Mutations in a minibinder against a DUF2846 domain-containing protein

The target was a DUF2846 domain-containing protein from the Bacteroidota/Chlorobiota group.

Target sequence: MFFKRISFVFSILFFITACSKPKHNFYVHNKGPITIDSLHIFFGDENYLIEDIQPQMSKSLRIYRLGGHKLALQPDTGKTMYLTNVLEPSFKGTLKLIITKEQIVSSSIFPN

Starting binder sequence: ERYLIVFVDPNGEVEVGAVEDADENDPDEIVIPFPEDVTPEELAIINDRIKDAAIEYLKENPGFDNSYESKRKLKSYLKKELKEVLKELAQ

Computed backbone of the complex, before any changes:
Amino acid sequence: MFFKRISFVFSILFFITACSKPKHNFYVHNKGPITIDSLHIFFGDENYLIEDIQPQMSKSLRIYRLGGHKLALQPDTGKTMYLTNVLEPSFKGTLKLIITKEQIVSSSIFPN
Amino acid sequence: ERYLIVFVDPNGEVEVGAVEDADENDPDEIVIPFPEDVTPEELAIINDRIKDAAIEYLKENPGFDNSYESKRKLKSYLKKELKEVLKELAQ
Repeated sequence: MFFKRISFVFSILFFITACSKPKHNFYVHNKGPITIDSLHIFFGDENYLIEDIQPQMSKSLRIYRLGGHKLALQPDTGKTMYLTNVLEPSFKGTLKLIITKEQIVSSSIFPN
Repeated sequence: ERYLIVFVDPNGEVEVGAVEDADENDPDEIVIPFPEDVTPEELAIINDRIKDAAIEYLKENPGFDNSYESKRKLKSYLKKELKEVLKELAQ
């Protein structure tokens, strides 16, 4: 009995691990000439950090519920930049931002 | 290794990004590997050329529907364009 429960748990953990590579849905591209050493991303009560965004390079991450809240970005110790459009809470696509240290240059939405 | 990721929205708008971590075989994405030894200036040229090539492809192929097959065809076209751009940069 106890050994069968342990085997069942291991099988569940294996499936979870196999499905634990969530698709990234948030991309940020540094169009500026200067490396962004750190980028804080504020979304509702959540805070994310992306580091070392070199010129002409992009970084990405998964934001589980990318919608329903304002999104804000703070590069290094600079001013916080706000995305003016709030995505619907049910949004399932990908958001891509083109930025510099001073501004959000553009935003693009790619639905699933 | 470095990759270009190409995004196409339903209106035919195109964006290109360069990332260090991507799945070249992801059926939902257009992911193309490229050499790591390009300069930021060269990468800007690559990004602009690939974006322009994708836009032109979409004009010539109005049946593009973001299906697996349409993405595969566009990816193949862009890989050829990338080879040409890299040859030009090497001169």

All structures and outcomes described here were computed predictions, and binding was never measured.

Round 1. E15Q, in the binder's second strand, ranked far worse than the starting design, which remained the template (the best design so far). E15 had packed against target K96 and F110, whereas the mutant could not be placed on the target with confidence. Glutamine is similar in size but neutral, so the negative charge beside the lysine probably mattered.

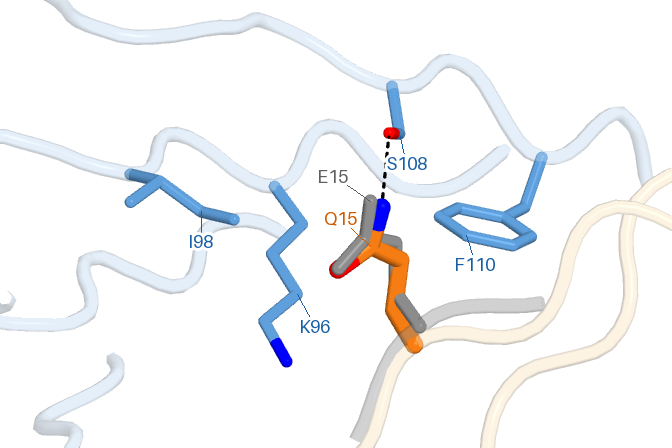
E15Q near target K96, S108 and F110, with the old side chain gray, the new one orange and target residues blue. Dashes in these pictures mark polar contacts in a single prediction; the description keeps to bonds found in a majority of the models.

Round 2. With G17I, in the same strand, the modelled interaction became much weaker. G17 had only grazed target H29, S58 and K96, and the mutant had no reliable bound position. A bulky, branched side chain may have been hard to accommodate where the chains came so close.

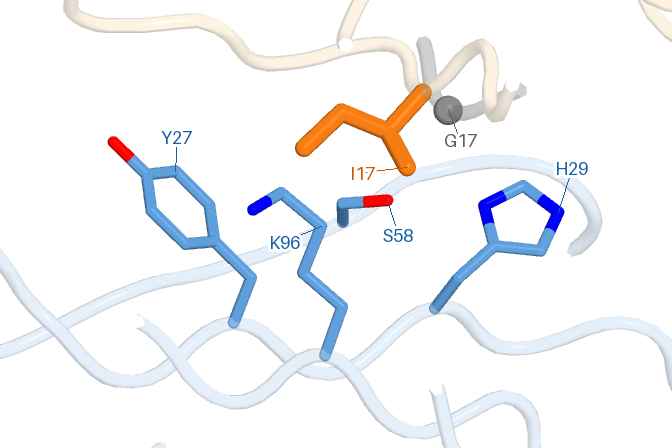
G17I with target Y27, H29, S58 and K96.

Round 3. F7R in the first strand, together with A44G in the first helix, ranked far worse. F7 had lain against target Y27, K96 and F110, and A44 against target Q56. No convincing complex emerged. Arginine might have been repelled by the lysine, and glycine might have loosened the helix, but the effects could not be separated.

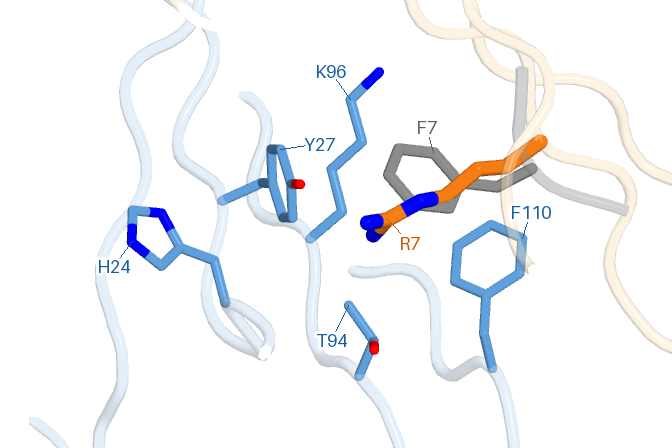
F7R with target Y27, T94, K96 and F110.

Round 4. The first-strand double mutant F7D and D9P was expected to be a much weaker binder. Its placement was uncertain. Aspartate removed the ring that had met the target's aromatic residues, while proline, replacing a residue that packed on target F110, lacks the backbone NH used in strand pairing. Either could have been responsible.

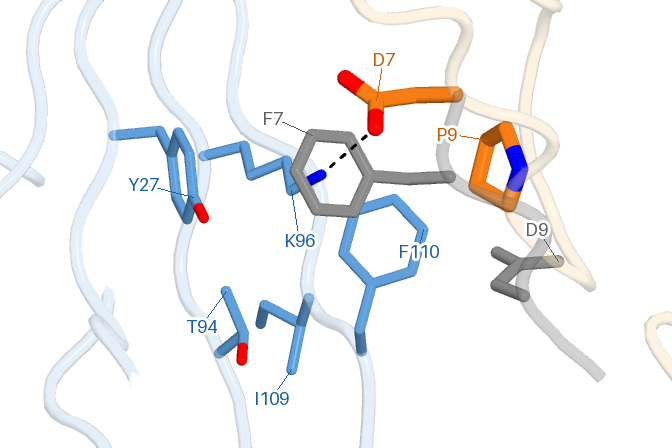
F7D and D9P with target Y27, K96 and F110.

Round 5. E15Q combined with N47L, in the first helix, ranked far below the template. N47 had made only marginal contact with target H29 and Q56, and again no dependable binding mode appeared. Since E15Q alone had done the same, this showed only that leucine did not rescue it.

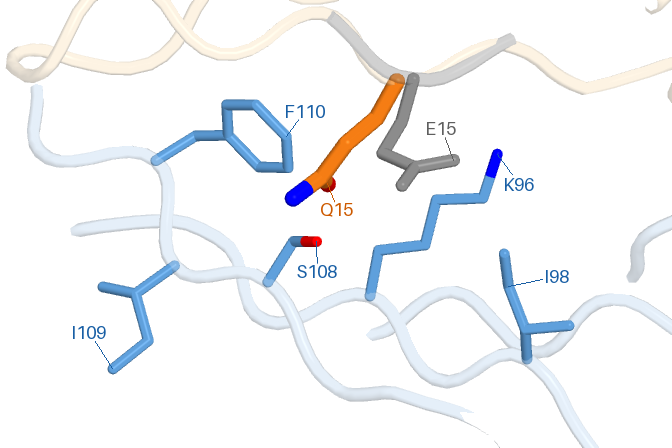
E15Q, with the variant laid onto the earlier design's pose, near target K96, S108 and F110.

Round 6. G17S ranked better and became the template. Where glycine had made only glancing contacts, serine formed a hydrogen bond to target K96. Binder E15 gained a salt bridge to the same lysine, while F7 stopped packing on it. A small hydroxyl-bearing side chain apparently fitted here and gave the lysine a polar partner.

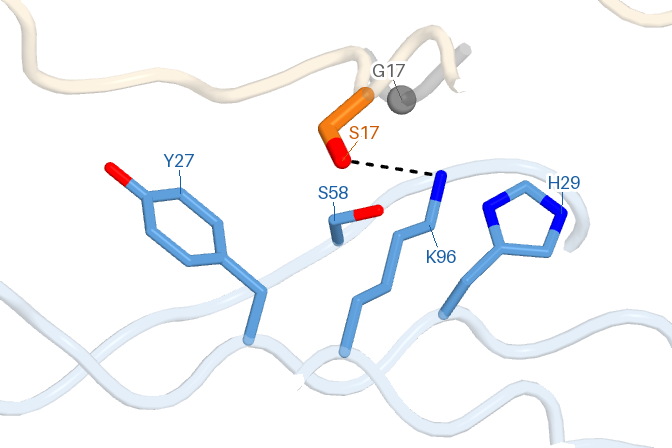
G17S with target Y27, H29, S58 and K96.

Round 7. E13Q, in the second strand, strengthened the modelled interaction and was carried forward. The glutamate had scarcely reached target F110, but glutamine packed against it and formed a hydrogen bond to target S108. A neutral amide probably sat more easily beside the ring, and it can both donate and accept hydrogen bonds.

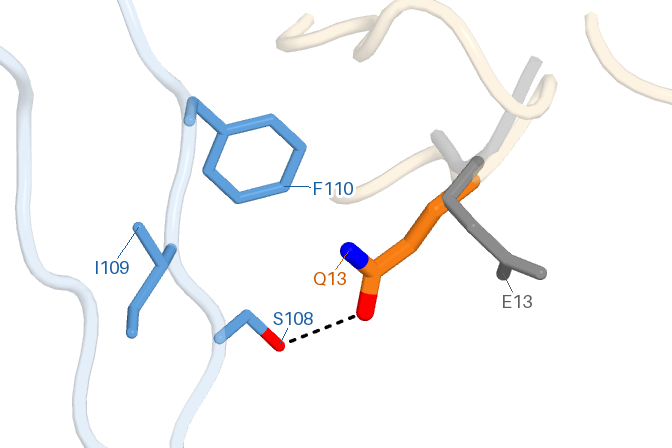
E13Q with target S108, I109 and F110.

Round 8. F7Y, paired with the loop mutation D26N, ranked far worse. Tyrosine kept the packing on target Y27 and added a hydrogen bond to it, but left target F110. Residue 26 remained at the fringe of target K23. Binder I5 lost Y27, and binder E29 traded its salt bridge with K23 for a hydrogen bond to Y27. New polar contacts, including a bridge from binder E20 to target K59, apparently did not offset the losses, which could not be assigned to either mutation.

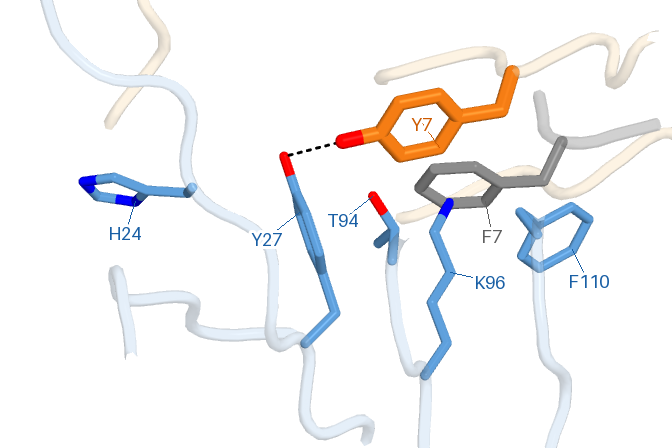
F7Y with target Y27, T94, K96 and F110.

Round 9. V16Q and V19Y, both in the second strand, gave a much weaker predicted binder. Tyrosine extended the valine's contact with target S58 to Y27 and K59, but position 16 lost its backbone hydrogen bond to target K96. Binder S17 switched from K96 to target H29 and S58, and binder E20 came near the like-charged target D52. Together the mutations seem to have shifted the strand away from the lysine.

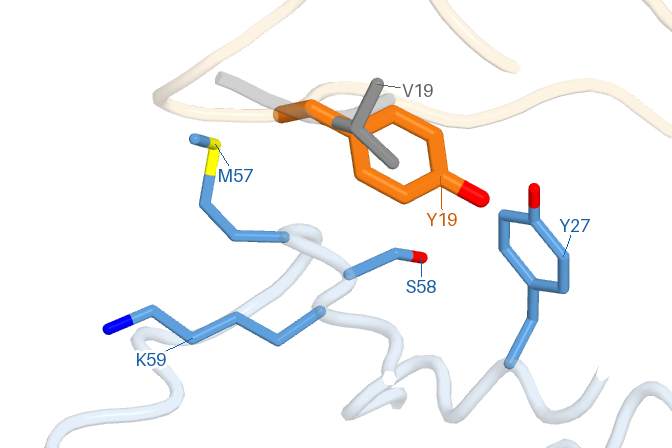
V19Y with target Y27, M57, S58 and K59.

Round 10. E88L, in the second helix, left the ranking essentially unchanged and was not retained. Neither side chain made lasting contact with the target, so the added hydrophobic surface had no target partner.

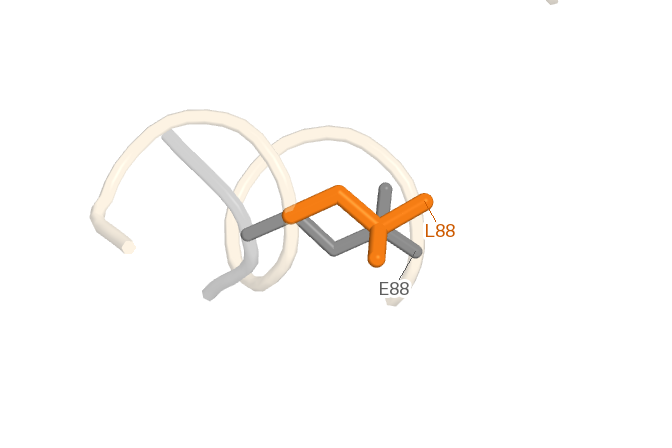
E88L, with no target residue near enough to be drawn.

Round 11. S17I with the loop mutation E20D made the modelled interaction far weaker. Isoleucine packed on target Y27, S58 and K96 but could not replace serine's hydrogen bond. D20 formed a salt bridge to target K59, where E20 had only brushed target M57. Binder V16 lost its backbone bond to K96, and binder Q13 and A44 lost their packing. In light of round 2, isoleucine was the likelier cause, perhaps by wedging the chains apart.

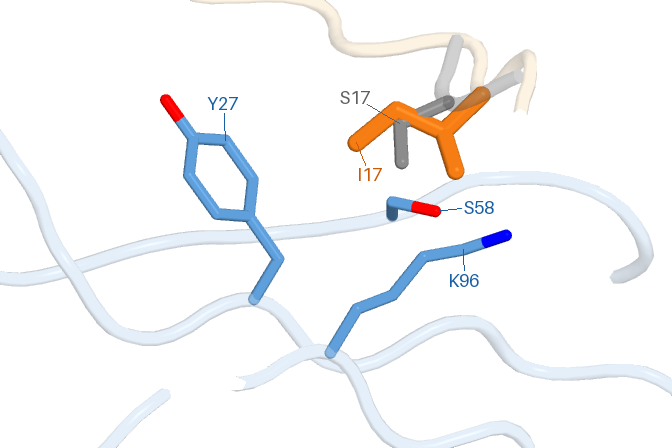
S17I with target Y27, S58 and K96.

Round 12. I5V and F7M, both in the first strand, ranked better and were adopted together. Valine retained the contact with target Y27. Methionine kept phenylalanine's contacts with target Y27 and F110 and also reached T94 and K96. Binder S17 now packed on Y27, and binder E20 formed a salt bridge with target K59. A smaller residue beside a flexible one may have let the surfaces settle together, although neither mutation was tested alone.

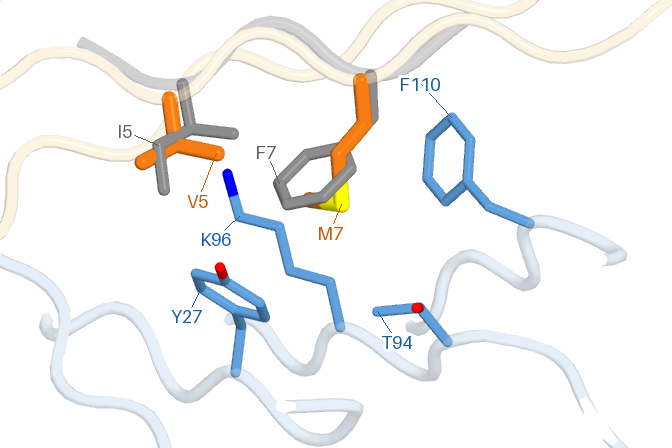
F7M and I5V with target Y27, T94, K96 and F110.

Round 13. E84L ranked about level with the template, which was kept. Like position 88, this second-helix site had no persistent contact with the target before or after the mutation.

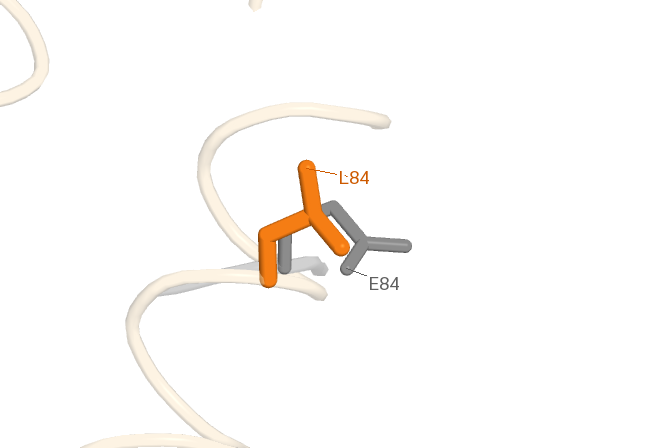
E84L, with no target residue within drawing range.

Round 14. E20D on its own made little difference to the modelled interaction and was set aside. The shorter acid kept the salt bridge to target K59 but no longer packed on target M57, suggesting that this packing was dispensable. Although the template had since changed, the result pointed further to S17I as the problem in round 11.

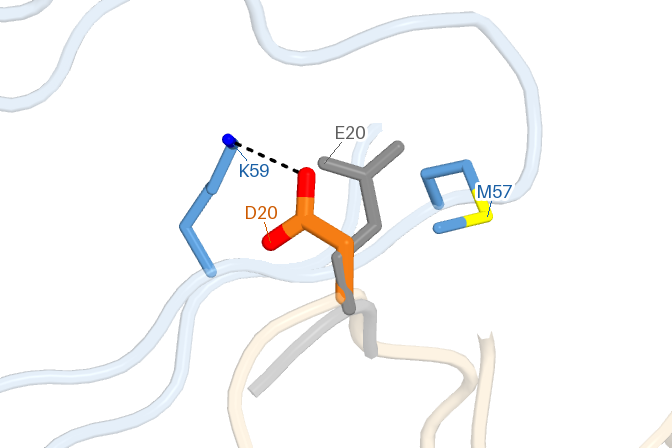
E20D with target M57 and K59.

Round 15. P40T, in the first helix, was expected to bind about as well as the template and did not replace it. Threonine kept proline's contact with target P55 and added Q56. Hydrogen bonds also appeared from binder Q13 to target S108 and from binder N47 to the Q56 backbone. The contacts did not explain why no improvement followed.

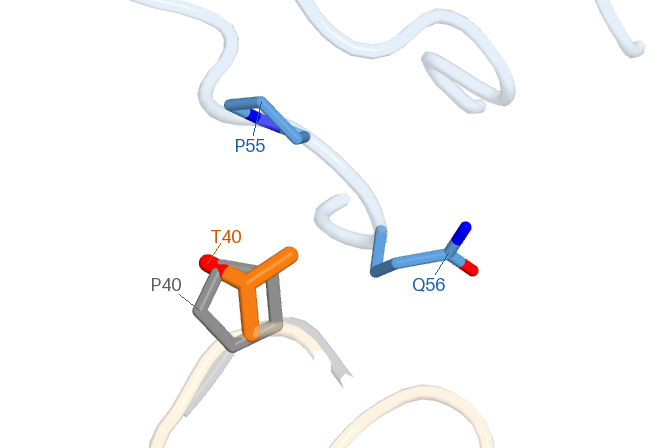
P40T with target P55 and Q56.

Round 16. V5F, in the first strand, ranked worse. Phenylalanine still packed on target Y27, but binder M7 and S17 both lost contact with that tyrosine. The large ring probably crowded its neighbors away from a residue that valine had allowed them to share.

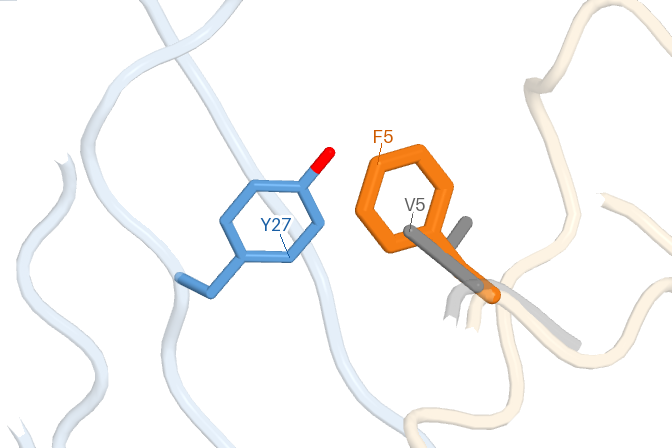
V5F with target Y27.

Round 17. The loop mutation R2L left predicted binding much the same and was dropped. Leucine preserved the packing on target M57 but gave up arginine's hydrogen bond to target Q54. Binder E20 left M57 and approached the like-charged target D52. The arginine's polar contact therefore seemed to contribute little overall.

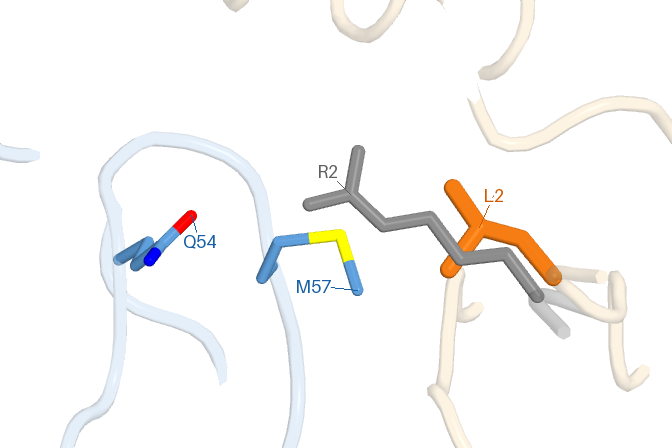
R2L with target Q54 and M57.

Round 18. V8Q, in the first strand, ranked much as the template did and was not adopted. Both side chains lay only at the margin of target F110. Binder D9 stopped packing on that ring, apparently at little cost.

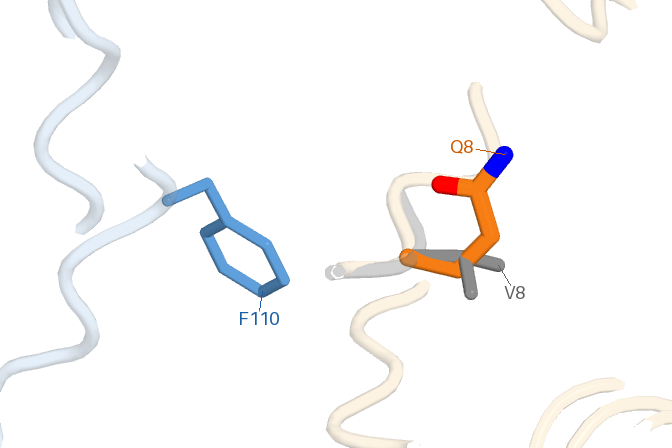
V8Q with target F110.

The best design was the template from round 12, carrying I5V, F7M, E13Q and G17S. It ranked far better than the starting design, and its interface was predicted with confidence.

Final binder sequence: ERYLVVMVDPNGQVEVSAVEDADENDPDEIVIPFPEDVTPEELAIINDRIKDAAIEYLKENPGFDNSYESKRKLKSYLKKELKEVLKELAQ

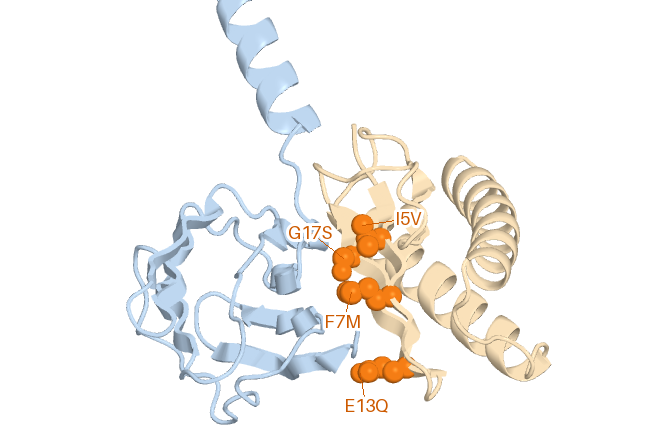
The whole final complex, with the target pale blue, the binder pale orange and side chains that differ from the start shown as orange spheres.

The predictions favored a binder whose second strand lay close to the target, with backbone hydrogen bonds from V16 to target K96 and from A18 to target S58. The lysine was best served by an acid at binder position 15 and a small hydrogen-bonding serine at 17. A neutral amide was preferred at 13, where it packed on target F110 and, in the final model, bonded to the backbone of target I109. Target Y27 and F110 were best covered by a compact hydrophobic residue at binder position 5 combined with a flexible one at 7.

Around this core, either acid at binder position 20 paired with target K59. Binder D21 and E29 met target K21 and K23, and the first helix rested on target P55, Q56 and M57. The substitutions tried at binder positions 2, 8, 40, 84 and 88 made little difference.

The predictions disfavored neutralizing E15 and placing isoleucine at 17 or phenylalanine at 5. Charged residues or tyrosine at 7, proline at 9, and larger residues at 16 and 19 also fared poorly, though only in double mutants. New contacts generally did not help when they came at the expense of those around target K96, Y27 and F110.